A phenylalanine sits between a glycine and a proline on a loop of Gp24, a structural cement protein from Corallococcus. Its ring is the landmark of the site targeted here by a helical minibinder of 77 residues. All structures and effects on binding come from modeling and have not been tested by experiment.

Target sequence: MQTTIPQYQMERGFPGQLAEHDTPQRIVSRFNAESTAAIPWGVLVAEDTTSAQGVKLLAAATDKVAGVTVYSARHGYEAYAGTGLKPKEILNVLAQGAVLVRVEQAVVKGDRAFARFAGTGQKGGFRKDADTANAVELKGAMYLTSAAANGIAVLLLDANTIRAGQA

Starting binder: DHRRRRLEREEERLWEELNRLSMRLFNISAAISAVAESPDKDPALLARLKREFERVMEQFHRAAQRYLEVRRELRRQ

Computed backbone of the complex, before any changes:
């Protein structure tokens, strides 16, 4: 454990808020393909294999990553007002770029990102390790800021396609 | 100036509210998943959790809209 790391700073903002960062940004409209679950903003979602544009909560290490759900009030379409969070509703997914996310454990700038698919916690929630066998590394993603456990960090999706790593 | 300070205090209050609401959404979403995955998928419990999720999402959305508006105004100052 590094004991010389500066005191963690909590990033202002909320999960799913787009980050100001000079990097390529790709946001795609999708729909919530879950039959029962609502999908919160600021979580990692997977491609749905039974639909062309659907996404679902991460459920397995082998799921194909779609991106991170983002809050998008500025586009004249409210994500809550019948949009995106309930089954079959439209939601915005960041496939490449920077977004604010809540982390389950303390992270430091430069840490690799992992997304939860099992165990206790939010599916698609963010960590810096596999939580035994409950989270999978996101190849092409990393944290740009440090944060305390349950704090907010900036997540960079740097690669054109984010891939779940092999556990 | 006092307008800027008022906006900064409002930004902080909204950020604290968004922090609380996002944690509630996290917990409700996890609860919905747990109930949906259990052998005893109590439909009444699931319906209650979905309604609670929707109610908290409304609160989050209103707070997020105002928070982003306040941040935009602070950038203009």
């Amino acid at each position: 454990m590094q004991t010389t790391i500066p005191q963690y700073q909590m990033e202002r903002g909320f999960p799913g808020q787009l980050a100001e960062h000079d990097t390529p940004q790709r946001i795609v409209s999708r729909f919530n393909a879950e039959s029962t679950a609502a999908i919160p903003w600021g979580v990692l979602v997977a491609e749905d294999t039974t639909s062309a544009q659907g996404v679902k909560l991460l459920a397995a290490a082998t799921d194909k990553v779609a991106g991170v759900t983002v809050y998008s009030a500025r586009h004249g379409y409210e994500a809550y007002a019948g949009t995106g969070l309930k089954p079959k509703e439209i939601l915005n997914v960041l496939a490449q770029g920077a977004v604010l996310v809540r982390v389950e454990q303390a992270v430091v700038k430069g840490d690799r990102a992992f997304a939860r698919f099992a165990g206790t916690g939010q599916k698609g929630g963010f960590r810096k390790d596999a939580d035994t066998a409950n989270a999978v590394e996101l190849k092409g993603a990393m944290y740009l800021t440090s944060a305390a456990a349950n704090g907010i960090a900036v997540l960079l999706l740097d690669a054109n396609t984010i891939r779940a790593g092999q556990a | 100036d006092h307008r800027r300070r008022r906006l900064e205090r409002e930004e902080e209050r909204l950020w604290e509210e968004l922090n609380r609401l996002s944690m509630r959404l996290f917990n409700i979403s996890a609860a919905i998943s747990a109930v949906a995955e259990s052998p005893d998928k109590d439909p009444a419990l699931l319906a209650r959790l979905k309604r609670e999720f929707e109610r908290v999402m409304e609160q989050f959305h209103r707070a997020a809209q105002r928070y982003l508006e306040v941040r935009r105004e602070l950038r203009r100052q």

Each variant makes one replacement in the best design so far and is compared with it.

## Methionine at position 60

The first replacement is F to M at position 60, in the binder's second helix, where phenylalanine packs against the target's F14 and W41. When it is introduced, predicted binding improves. Methionine touches the same partners, so the contacts alone do not explain the gain, though a flexible chain may fit these aromatics better than a rigid ring. M60 is carried forward.

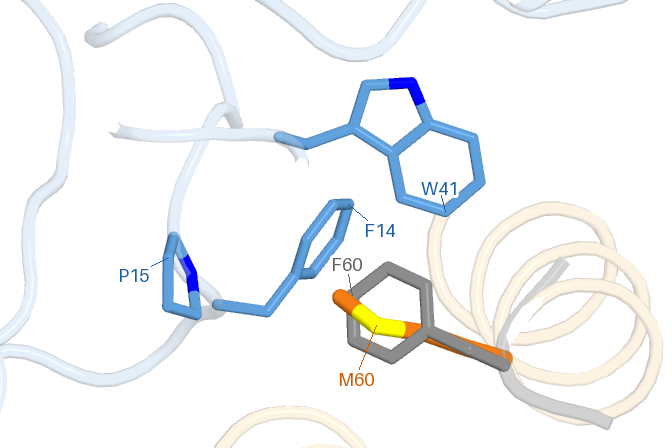
F to M at position 60, with the old side chain gray, the new one orange, and target residues F14, P15 and W41 blue. Here and below, any dashes link polar atoms that lie close in one sampled model; the text goes by what most predictions agree on, which may be fewer bonds.

## Phenylalanine at position 67

Y to F at position 67 removes the hydroxyl from a second-helix ring that lies against target G13 and F14. The short version: likely no change in binding. Phenylalanine keeps that packing, suggesting that the ring does most of the work. Y67 stays.

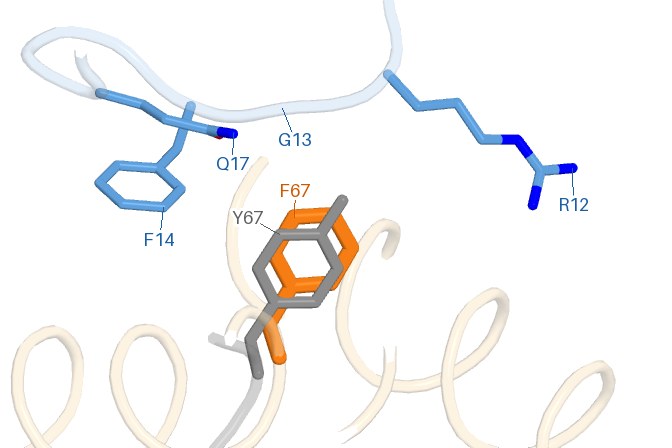
Y to F at position 67, near target R12, G13, F14 and Q17.

## Valine at position 15

In the first helix, W to V at position 15 replaces a tryptophan that packs on target R12 and G13 and hydrogen-bonds to the G13 backbone. Predicted binding is essentially unaffected. Valine only grazes R12 and cannot make the hydrogen bond, so tryptophan's contacts seem to bring little net benefit. The replacement is not kept.

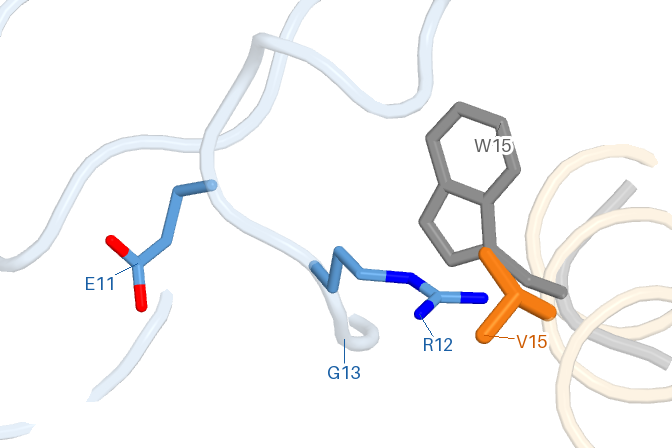
W to V at position 15, beside target E11, R12 and G13.

## Histidine at position 71

R to H at position 71 alters a second-helix residue that just brushes target Q17. What this produces in the model is much the same binding. Histidine has no lasting contact with the target, and there was probably little to lose here. R71 remains.

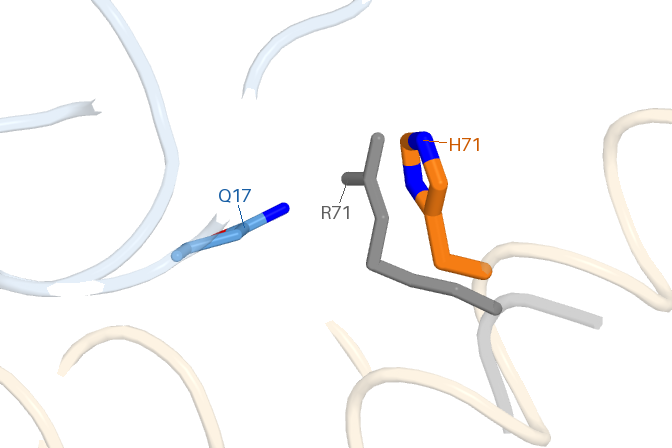
R to H at position 71, shown with target Q17.

## Tryptophan at position 18

L to W at position 18 enlarges a first-helix side chain that rests on target F14. With this replacement, predicted binding declines sharply. No reliable bound arrangement emerges, so the new contacts are unknown. The bulky indole probably cannot fit where leucine meets the loop, and L18 is retained.

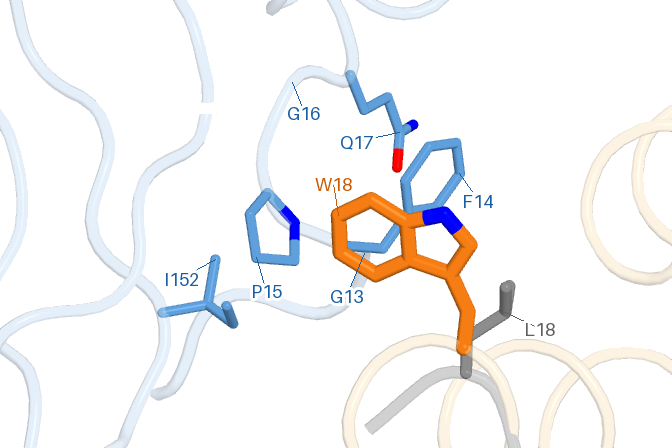
L to W at position 18, laid onto the earlier design's pose near target G13, F14, P15 and Q17.

## Serine at position 19

N to S at position 19 shortens a first-helix residue that hydrogen-bonds to target R102 through both side chain and backbone. In short, binding is likely unchanged. Serine keeps only the backbone bond. The side-chain bond appears dispensable, as often happens where water can stand in for a polar partner. N19 stays.

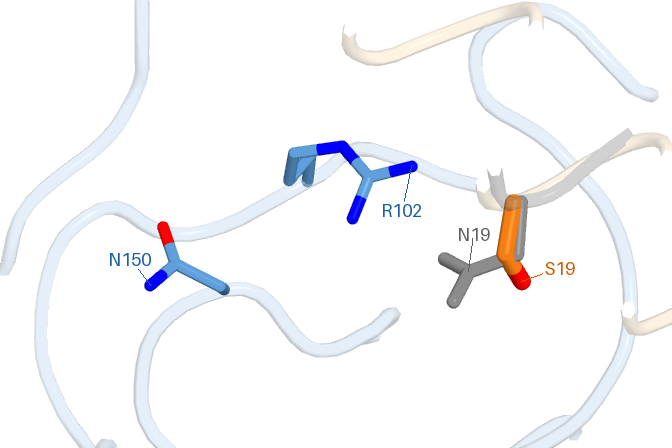
N to S at position 19, with target R102 and N150.

## Methionine at position 29

S to M at position 29 replaces a first-helix serine that packs on target P40 and hydrogen-bonds to Q122. Here predicted binding suffers badly. Methionine touches Q122 but loses the hydrogen bond and the P40 contact, while binder F26 comes away from target P15 and P40. The longer chain may wedge this stretch of helix off the surface. S29 is retained.

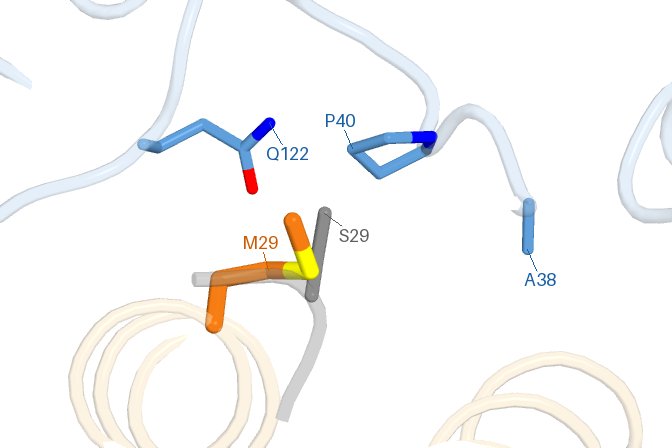
S to M at position 29, among target A38, P40 and Q122.

## Serine at position 12

E to S at position 12 removes a first-helix charge that forms a salt bridge with target R12. The result is practically unaltered predicted binding. Serine hydrogen-bonds to R12 instead, which suggests that the charge pairing is optional. E12 remains.

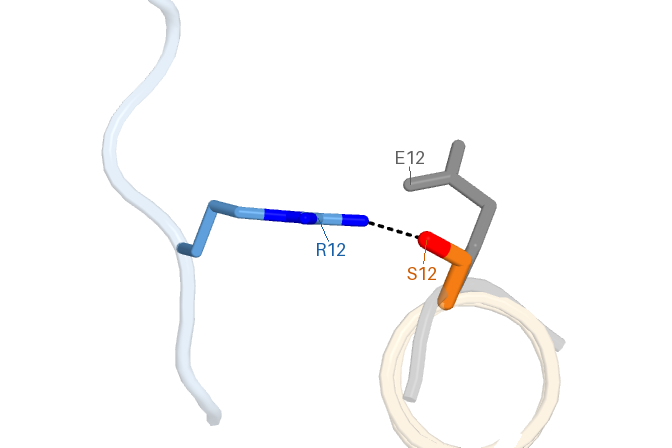
E to S at position 12, facing target R12.

## Glutamate at position 22

S to E at position 22 changes a first-helix serine that sits against target P15 and hydrogen-bonds to R102. Once it is introduced, predicted binding falls steeply, and the model cannot place the binder with confidence. Although glutamate could in principle pair with R102, there is probably too little room for it, and burying a charge is costly. S22 stays.

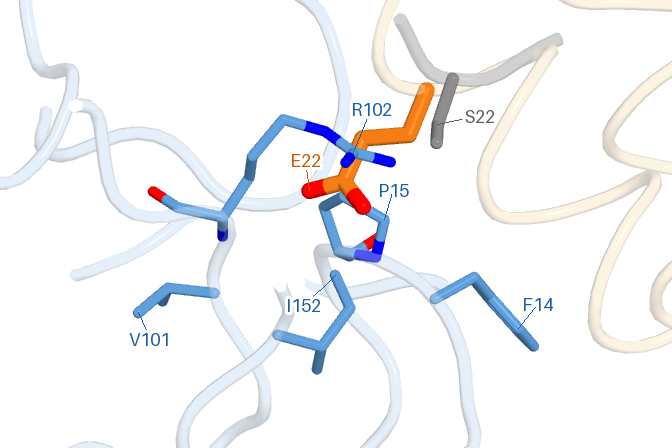
S to E at position 22, overlaid on the earlier design's pose with target F14, P15 and R102.

## Alanine at position 54

E to A at position 54 trims a second-helix glutamate that lies against target K86 and forms a salt bridge with it. The short version is likely no change in binding. Alanine barely reaches target L85, while binder K50 now packs on that leucine. Either the salt bridge contributes little or nearby adjustments make up for it. The replacement is not adopted.

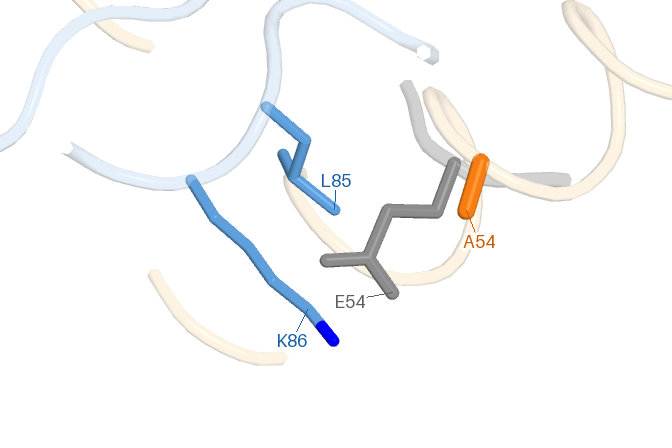
E to A at position 54, near target L85 and K86.

## Tryptophan at position 75

R to W at position 75, near the end of the second helix, replaces the salt-bridge partner of target E20. Modeled binding is about the same. Tryptophan finds no steady partner, so this outlying charge pair also seems expendable. R75 remains.

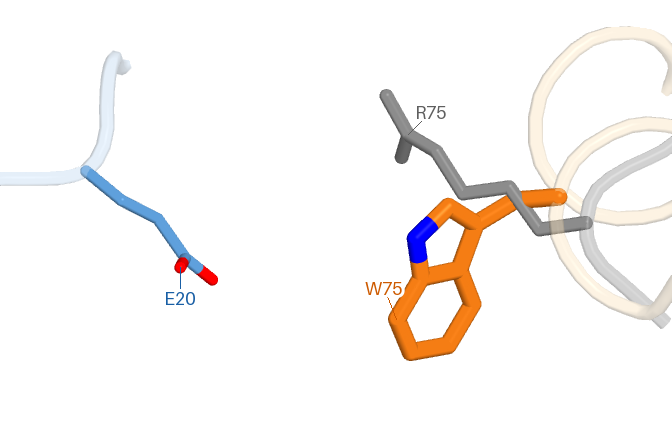
R to W at position 75, shown with target E20.

## Asparagine at position 64

A to N at position 64 replaces a second-helix alanine tucked against target F14 and Y71. What this produces is far weaker predicted binding, with no dependable model of the complex. A methyl group probably suits this space between aromatic rings, whereas a larger, polar amide would crowd them. A64 is retained.

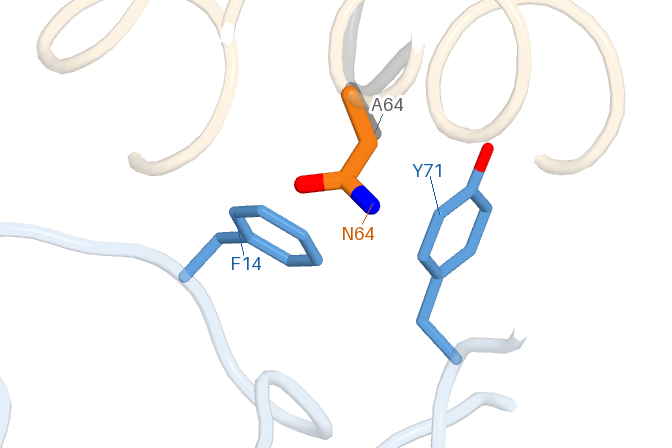
A to N at position 64, placed on the earlier design's pose beside target F14 and Y71.

## Tyrosine at position 22

S to Y at position 22 returns to the serine that contacts target P15 and R102. When tyrosine is introduced, predicted binding drops greatly. The ring packs on target F14, P15, R102 and I152, but the hydrogen bonds to R102 from binder positions 22 and 19 disappear. Touching more of the target need not mean fitting it better. Since glutamate also fares badly, the likely common problem is size. S22 stays.

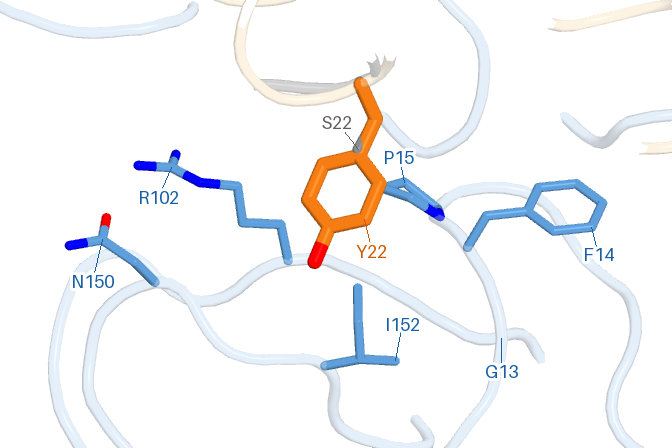
S to Y at position 22, surrounded by target residues including F14, P15, R102 and I152.

## Glutamine at position 15

W to Q at position 15 revisits the tryptophan that lies on target R12 and G13 and bonds to the G13 backbone. In short, binding is likely better. Glutamine preserves both the packing and the hydrogen bond. Elsewhere, binder S29 gains a hydrogen bond to the target's A38 backbone, and binder L46 and M57 meet target T36 and T83, while binder E12 and N19 lose their links to target R12 and R102.

Similar shifts occur in variants with unchanged predictions, so they do not settle the cause. Plausibly, glutamine keeps the useful contacts without tryptophan's bulk, whereas valine sheds both and breaks even. Q15 is carried forward.

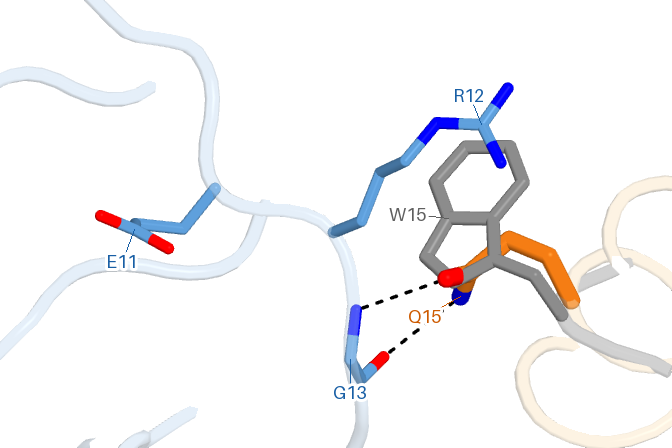
W to Q at position 15, beside target E11, R12 and G13.

## Threonine at position 30

A to T at position 30 enlarges a first-helix alanine that lightly touches target G121 and Q122. Predicted binding suffers severely, and no trustworthy bound arrangement is found. Such slight contacts do not explain the loss, but branched threonine may crowd the loop, and it favors helices less than alanine does. A30 remains.

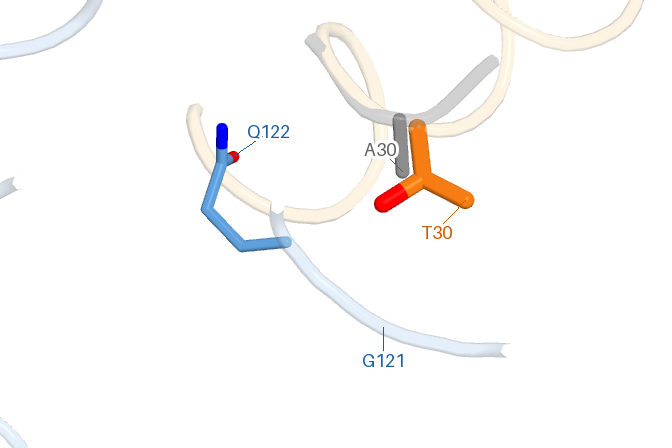
A to T at position 30, superimposed on the earlier design's pose near target G121 and Q122.

## What the target wants

The best design overall combines F to M at position 60 with W to Q at position 15. Its interface is modeled with confidence, and its predicted binding is far better than that of the starting binder.

Final binder: DHRRRRLEREEERLQEELNRLSMRLFNISAAISAVAESPDKDPALLARLKREFERVMEQMHRAAQRYLEVRRELRRQ

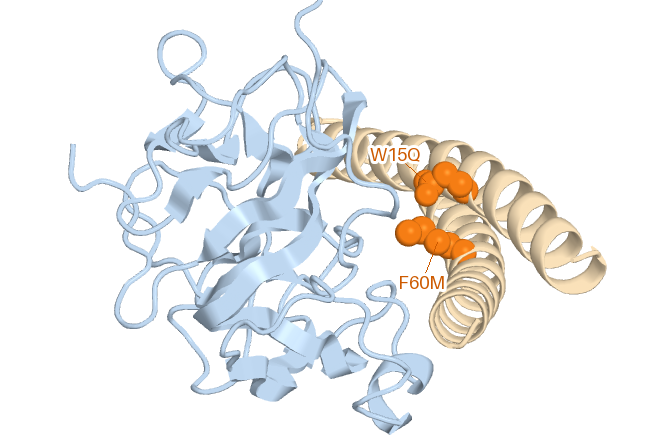
The final complex, with the target pale blue, the binder pale orange, and side chains that differ from the start as orange spheres.

The predictions favor a close, largely nonpolar fit around target F14, supplied by binder L18, M60, A64, Y67 and L68. Leucine suits position 18, flexible methionine position 60 and tiny alanine position 64, while either tyrosine or phenylalanine serves at 67. At position 15 they favor glutamine, a slender side chain that can hydrogen-bond to the target's G13 backbone.

Along the first helix, the models favor small residues: serine at 22 against target P15 and R102, serine at 29 against P40 and Q122, and alanine at 30. Binder F26, F53, M57 and H61 extend the interface over target P40, W41 and Y71, although their importance is untested.

Positions 12, 19, 54, 71 and 75 each tolerate the replacement tried, so their polar contacts appear secondary. What the predictions most clearly disfavor is added bulk at positions 18, 22, 29, 30 and 64, even when a larger side chain reaches more of the target.